# Substitutions in a minibinder against LSm3

The target is the U6 snRNA-associated Sm-like protein LSm3, a subunit of the ring-shaped LSm complexes that bind RNA in eukaryotes.

Target sequence: MATSEGAGDHVQEATVEEPLDLVRLCLDEKIYVKMRHDRELTGTLFAYDQHLNMILGDVHETITVTEVDSETYEEMYKETKRTIPMLFVRGDGVILISPPTRA

Starting design, a 67-residue helical minibinder: SFNISLAEAKRRAMAEGFTDANEKRLLEEFAKLSEEEREEIKAYLLEEGKTSANAQFFYLLFEHYEQ

Structure prediction before any mutation:
């Protein structure tokens, strides 16, 4: 209760450290980041912390907006794509990080 | 802007959590940006730095680099 370090080292390391271990391996590598609100990023990872706040470079951003026509009730999908040379990403908006494909 | 030293900003960022970065590489890539691009990332970091010690640290890092 006061500490999980002694009794829960393997469990806590597997639960908390495994995502950070993958991100550490991606430093200076191209990554894919799925964000909340249908926002997807690919870019080079220059910095991160344990909360998944990150700085990315050479970012390609795709934002998908789903709209429902109030008269016809049809769903419409619009994608907006842009290139961002350097971007700070808040970790609280990150859903998924995929490391680069290894050669 | 923030009224703290770069060293203090780094201490605050580390206290909020582990930070890992290639600061040399990060500054090299920042240096390649146009003035408009630099102002864009700094404006974003300034806003995010109100609630993120890491964003605050990177804002001050870039500001210090340009001095």
């Amino acid at each position: 209760m006061a500490t999980s370090e002694g009794a829960g080292d393997h469990v806590q390391e597997a639960t908390v450290e495994e995502p950070l271990d993958l991100v550490r391996l991606c430093l200076d590598e191209k990554i894919y980041v799925k964000m909340r609100h249908d926002r997807e990023l690919t870019g080079t990872l220059f910095a991160y912390d344990q909360h998944l706040n990150m700085i990315l470079g050479d970012v390609h951003e795709t934002i998908t907006v789903t709209e429902v026509d109030s008269e016809t009730y049809e769903e419409m999908y619009k994608e907006t794509k842009r290139t961002i040379p350097m971007l700070f990403v808040r970790g609280d908006g990150v859903i998924l990080i995929s490391p680069p494909t290894r050669a | 802007s923030f009224n703290i030293s770069l060293a203090e900003a780094k201490r605050r960022a580390m206290a909020e959590g582990f930070t890992d970065a290639n600061e040399k590489r990060l500054l090299e890539e920042f240096a390649k940006l146009s003035e408009e691009e630099r102002e864009e990332i700094k404006a974003y970091l300034l806003e995010e730095g109100k609630t993120s010690a890491n964003a605050q640290f990177f804002y001050l890092l870039f500001e210090h680099y340009e001095q």

All structures and outcomes here are computed from a structural model, so they are plausible predictions that no measurement has checked.

The starting design lies across the target's strands. On binder helix 2, Leu26 rests against target Phe46, Ile55 and Met86, while binder Asp20 and Asn22 form backbone hydrogen bonds with target Tyr48 and Phe46, respectively. On helix 3, binder Ile41 meets target Met86 and Leu87. Binder Tyr44, Leu45 and Glu48 gather around target Phe88, and that glutamate also forms a salt bridge with target Arg90. Helix 4 sets binder Asn54 against target Asp49, binder Phe58 against target Ala47 and Ile55, and binder Phe62 against target Met86.

Every substitution is in the binder. Each mutant is built from the incumbent, the best design so far, and compared with it.

## 1. Isoleucine 41 to tryptophan, threonine 51 to glutamate

This pair in helix 3 is predicted to diminish binding sharply. In the incumbent, binder Ile41 lies against target Met86 and Leu87, and binder Thr51 grazes target Arg90. The mutant cannot be placed reliably on the target, so its contacts are unknown. Tryptophan may be too bulky here, but the two effects cannot be separated.

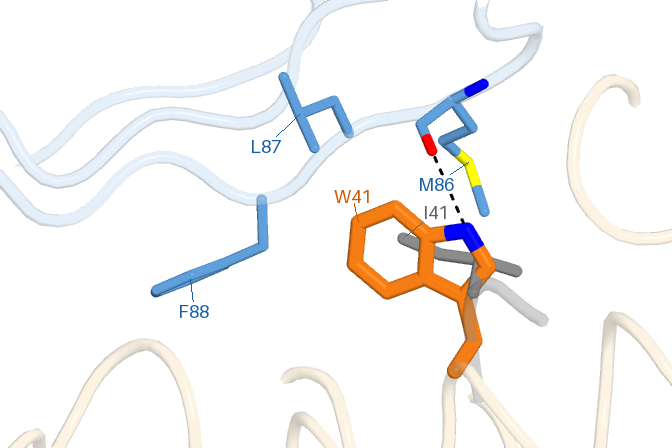
Isoleucine 41 to tryptophan, with the old side chain in gray, the new one in orange, and target Met86, Leu87 and Phe88 in blue. Throughout, dashed lines are the polar contacts of just the one model drawn; the description keeps to bonds found in a majority of the models.

## 2. Isoleucine 41 to asparagine

The calculation disfavors this substitution. Again no trustworthy pose emerges. Asparagine is close to isoleucine in size but polar, which suggests that target Met86 and Leu87 are better served by a hydrocarbon neighbor. The starting design remains the incumbent.

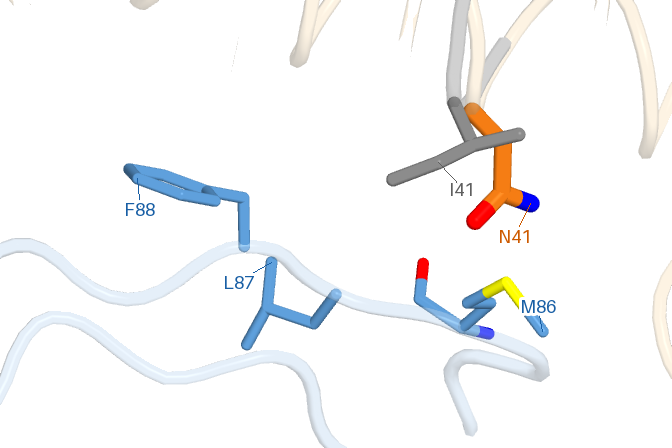
Isoleucine 41 to asparagine, beside target Met86, Leu87 and Phe88.

## 3. Asparagine 54 to methionine

This substitution in helix 4 is predicted to boost binding greatly. The asparagine touches and hydrogen-bonds to target Asp49, whereas the methionine spreads across target Ala47, Tyr48, Asp49, Asn53 and the target's own Met54. A long, flexible, nonpolar side chain probably covers this strand surface better than a short amide.

The gain comes despite losses on helix 2: binder Asp20 gives up its packing and backbone hydrogen bond with target Tyr48, and binder Asn22 its hydrogen bond to target Asp28. This mutant becomes the incumbent.

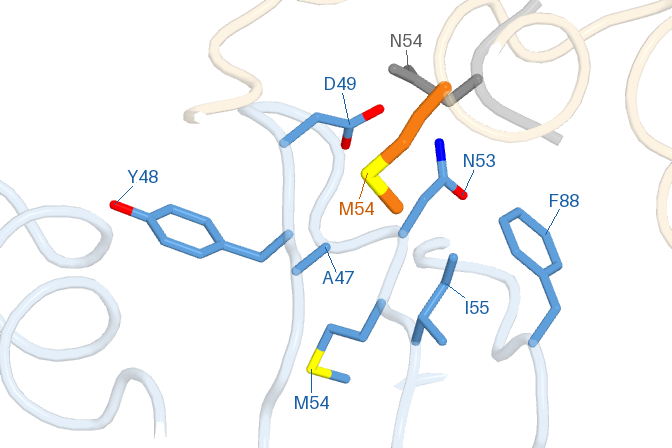
Asparagine 54 to methionine, among target Ala47, Tyr48, Asp49, Asn53 and Met54.

## 4. Asparagine 22 to valine, serine 52 to tyrosine

Predicted affinity stays about the same. Valine on helix 2 leans on target Phe46, as the asparagine does. In the loop before helix 4, binder Ser52 only skims target Asp49, Asn53 and Phe88, while the tyrosine settles against target Asn53. Binder Thr51 loses the hydrogen bond it makes to target Arg90 in the incumbent, perhaps offsetting that contact. Neither substitution is kept.

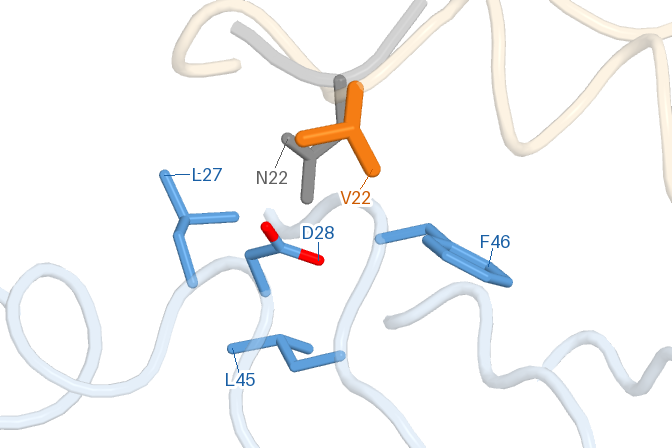
Asparagine 22 to valine, near target Leu27, Asp28, Leu45 and Phe46.

## 5. Methionine 54 to lysine

Lysine here is expected to reduce affinity by a wide margin. It forms a salt bridge with target Asp49 and stays against that residue, but abandons the methionine's contacts with target Ala47, Tyr48, Asn53 and Met54. The charge pair apparently cannot repay the lost packing, possibly because lysine's charged tip is costly to withdraw from water. The binder keeps its methionine.

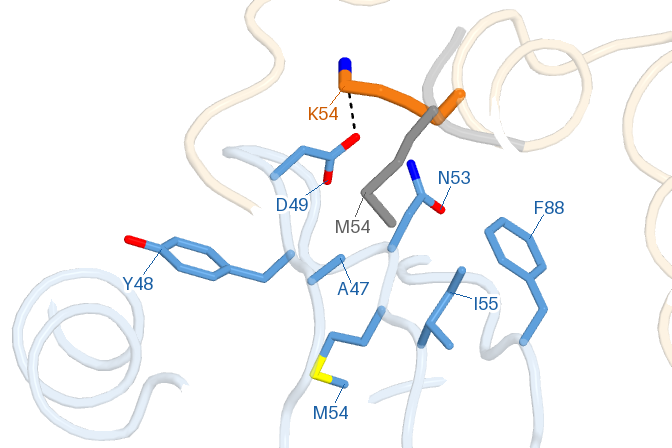
Methionine 54 to lysine, among target Ala47, Tyr48, Asp49, Asn53 and Met54.

## 6. Leucine 26 to tryptophan, phenylalanine 58 to asparagine

This mutant is strongly disfavored by the calculation. Binder Leu26 spans target Phe46, Ile55 and Met86, of which the tryptophan retains only Met86. On helix 4, the asparagine keeps the phenylalanine's contact with target Ile55 but not with Ala47.

The binder also shifts, pulling its Glu37 off target Pro85 and its Ile41 off target Met86 and Leu87. A large ring wedged into the middle of the interface could do this, although neither substitution is tested alone.

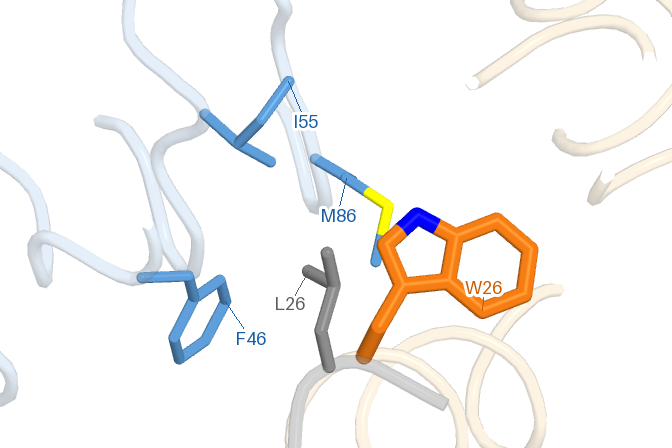
Leucine 26 to tryptophan, with target Phe46, Ile55 and Met86.

## 7. Arginine 25 to leucine, leucine 45 to valine

Together these are predicted to diminish binding. On helix 2, leucine preserves the arginine's contact with target Phe46 but cannot replace its salt bridge to target Asp28. On helix 3, the shorter valine still reaches target Phe88. The missing charge pair is the most visible cost, though looser packing by valine may contribute.

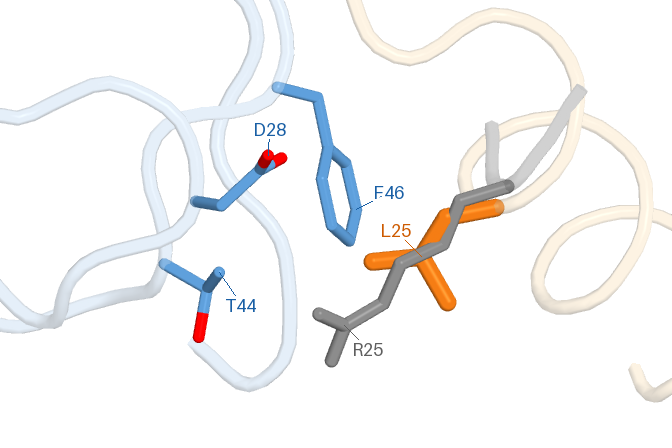
Arginine 25 to leucine, with target Asp28, Thr44 and Phe46.

## 8. Leucine 33 to tyrosine

A large reduction in affinity is expected from this loop substitution. Like leucine, the tyrosine lies against target Pro85 and Met86, and it adds a hydrogen bond to the Pro85 backbone. Elsewhere, binder Asn22 gains packing and a hydrogen bond with target Asp28, binder Arg25 loses its salt bridge to that aspartate, and binder Ile41 leaves target Leu87.

These mixed changes do not clearly explain so large a drop. The bigger ring may unsettle the neighboring helices.

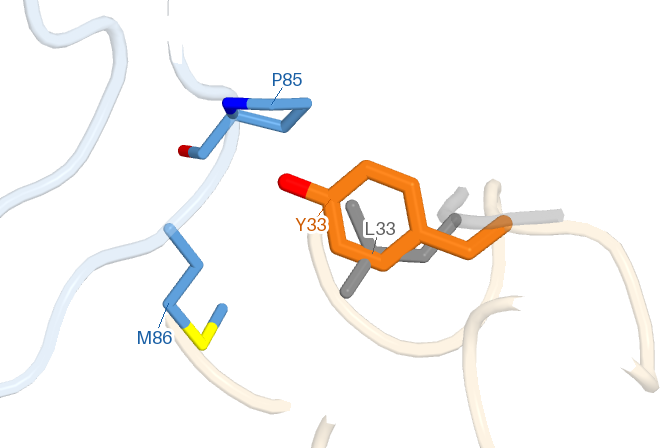
Leucine 33 to tyrosine, beside target Pro85 and Met86.

## 9. Glutamate 16 to leucine, isoleucine 41 to phenylalanine

The calculation disfavors this combination. Binder Glu16, on helix 1, sits near the like charge of target Asp49 but shares a backbone hydrogen bond with target Gln50. With leucine, both repulsion and bond are gone, leaving only glancing contact with target Gln50 and His51.

The phenylalanine keeps the isoleucine's partners, target Met86 and Leu87, and adds target Phe88, yet binder Phe62 loses its hold on target Met86. Extra bulk at one position may cost packing at another.

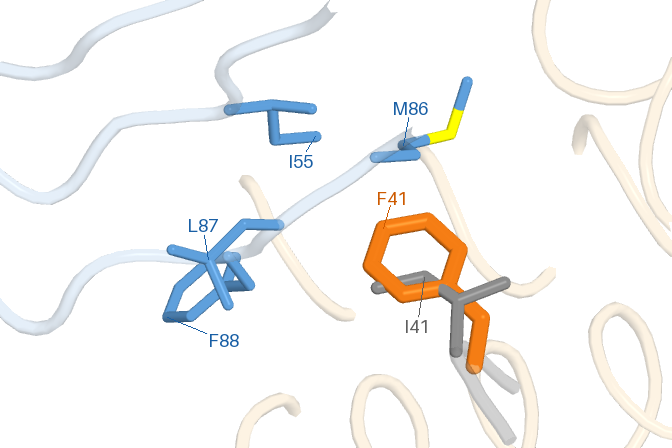
Isoleucine 41 to phenylalanine, with target Ile55, Met86, Leu87 and Phe88.

## 10. Glutamate 16 to tyrosine, phenylalanine 62 to serine

Binding is predicted to diminish severely. The tyrosine merely brushes target Gln50 and His51, without the glutamate's backbone hydrogen bond. On helix 4, serine makes no lasting contact where the phenylalanine covers target Met86. Uncovering that nonpolar side chain is a plausible cost, but either substitution could be responsible.

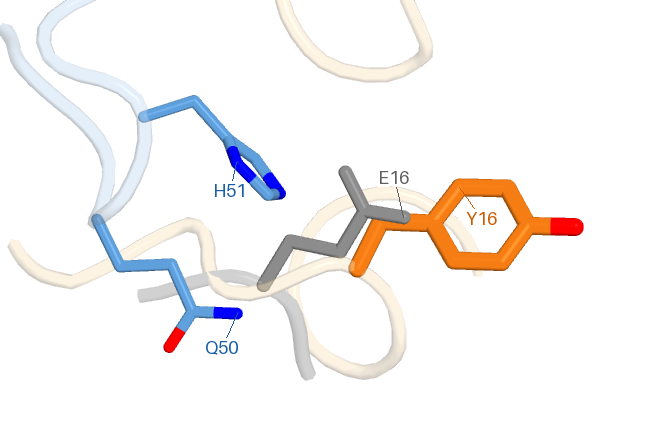
Glutamate 16 to tyrosine, near target Gln50 and His51.

## 11. Asparagine 22 to leucine, phenylalanine 62 to proline

These substitutions are expected to reduce affinity greatly. The leucine keeps the asparagine's contact with target Phe46 and also meets target Asp28. The proline loses the phenylalanine's contact with target Met86. Binder Phe30 now touches that methionine, and binder Ile41 parts from target Leu87. Proline lacks the backbone amide hydrogen a helix uses, so it may distort helix 4 as well as remove a ring.

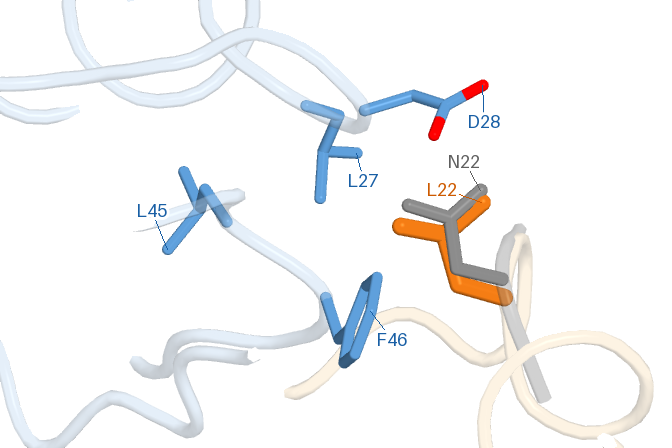
Asparagine 22 to leucine, near target Leu27, Asp28, Leu45 and Phe46.

## 12. Glutamate 16 to aspartate, serine 52 to lysine

The calculation is essentially indifferent to this pair. The aspartate still hydrogen-bonds to target Gln50 through its backbone and avoids the glutamate's close approach to target Asp49. The lysine contacts target Asn53 and Phe88 more fully than serine, but brings positive charge near target Arg90, which loses its hydrogen bond with binder Thr51. Gains and costs seem to cancel, and the incumbent stands.

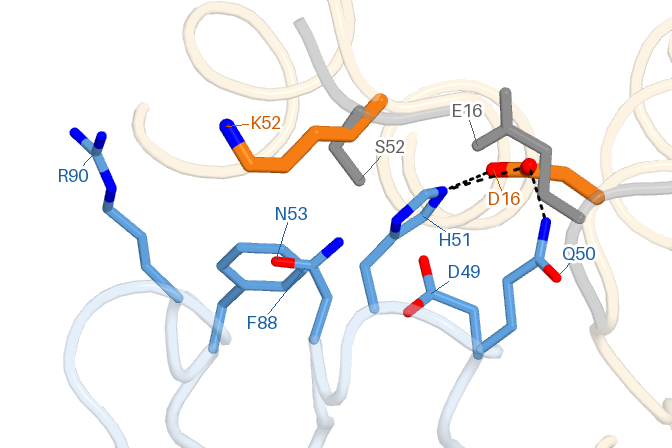
Glutamate 16 to aspartate and serine 52 to lysine, with target Asp49, Gln50, His51, Asn53, Phe88 and Arg90.

## 13. Glycine 17 to valine, leucine 26 to phenylalanine

This mutant is heavily disfavored by the calculation. In the incumbent, binder Gly17 lies in a loop just within reach of target Tyr48, Asp49 and Gln50, and binder Leu26 nestles among target Phe46, Ile55 and Met86. The mutant has no dependable pose to compare. Valine may strain a loop suited to glycine, or phenylalanine may crowd the leucine's site, as suspected for tryptophan.

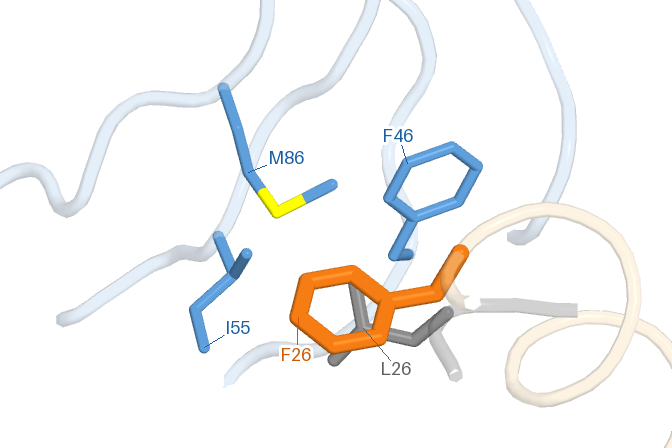
Leucine 26 to phenylalanine, with target Phe46, Ile55 and Met86.

## 14. Methionine 54 to arginine

Arginine is predicted to diminish binding steeply. It forms a salt bridge with target Asp49 and lies against both that residue and target Phe88, but forfeits target Ala47, Tyr48, Asn53 and Met54. Taken with asparagine and lysine, this suggests that broad nonpolar coverage matters more here than a polar partner for the aspartate.

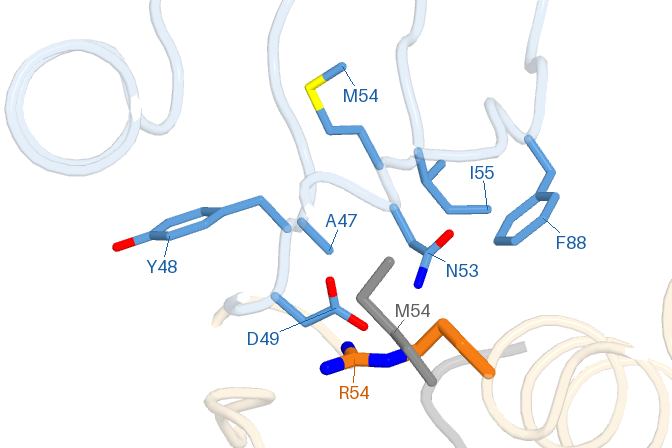
Methionine 54 to arginine, among target Ala47, Tyr48, Asp49, Asn53, Met54 and Phe88.

## 15. Glutamate 37 to aspartate, tyrosine 44 to glutamine

This pair in helix 3 is expected to enhance affinity. The aspartate touches target Pro85, as the glutamate does. The glutamine keeps the tyrosine's contact with target Phe88 and adds a hydrogen bond to its backbone. A flexible amide suits exposed strand backbone, so this bond is a likely contributor, though no mutant isolates it. Both substitutions enter the incumbent.

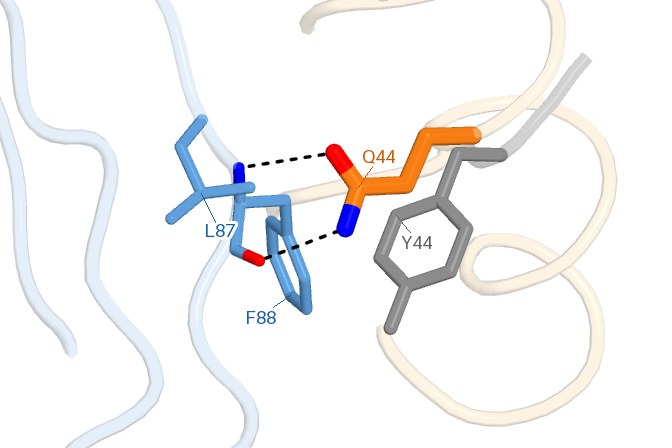
Tyrosine 44 to glutamine, beside target Leu87 and Phe88.

## 16. Asparagine 22 to methionine, phenylalanine 58 to threonine

The calculation favors this combination. In the current incumbent, binder Asn22 hydrogen-bonds to target Asp28. Methionine trades that bond for packing against target Leu27, Ala47 and Tyr48. The threonine stays on target Ile55 but gives up the phenylalanine's contact with target Ala47, which binder Leu26 now reaches. Binder Glu16 gains packing on target Gln50 and a hydrogen bond to target His51.

The smaller residue on helix 4 may make room for helix 2, so the substitutions could be cooperating. Both are carried forward.

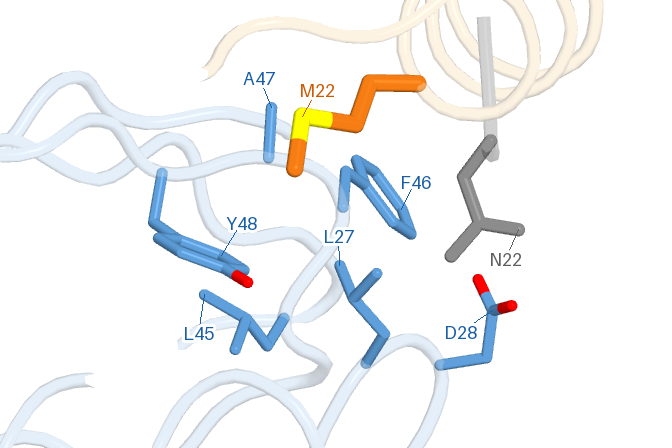
Asparagine 22 to methionine, with target Leu27, Asp28, Phe46, Ala47 and Tyr48.

## The final design

Mutant 16 is the best of the series, with predicted binding far better than that of the start. It carries asparagine 22 to methionine, glutamate 37 to aspartate, tyrosine 44 to glutamine, asparagine 54 to methionine and phenylalanine 58 to threonine. Its interface is modelled with confidence.

Final sequence: SFNISLAEAKRRAMAEGFTDAMEKRLLEEFAKLSEEDREEIKAQLLEEGKTSAMAQFTYLLFEHYEQ

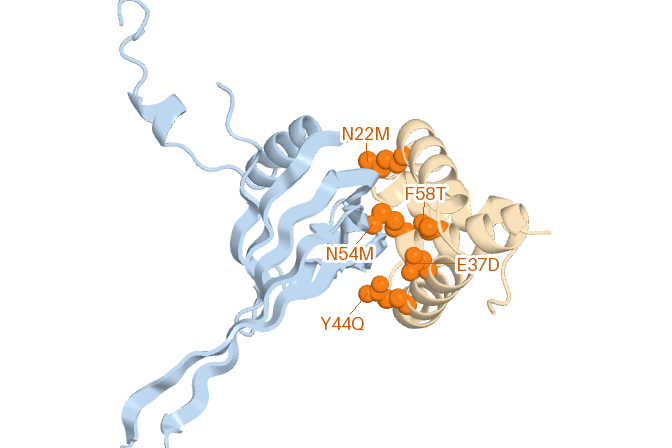
The whole final complex, with the target in pale blue, the binder in pale orange, and side chains that differ from the start as orange spheres.

## What LSm3 wants from a binder

The predictions favor flexible nonpolar side chains over the target strand around Ala47 and Tyr48. The clearest case is methionine at binder position 54, which far outranks asparagine, lysine and arginine. Methionine at binder position 22 is favored together with threonine at 58.

Around target Met86, the favored designs retain binder Leu26, Leu33, Ile41 and Phe62. Every mutant with an aromatic ring at the first three positions, or without one at the last, is disfavored, although among these only tyrosine 33 is tested alone.

The favored polar contacts border this nonpolar center. Binder Arg25 and Glu48 pair with target Asp28 and Arg90, respectively, and binder Glu16 bonds to target Gln50 and His51. Binder Gln44, favored together with Asp37, reaches the backbone of target Phe88.

The predictions argue against asparagine at binder position 41, extra bulk at the aliphatic positions around target Met86, and trading broad packing for a salt bridge to target Asp49.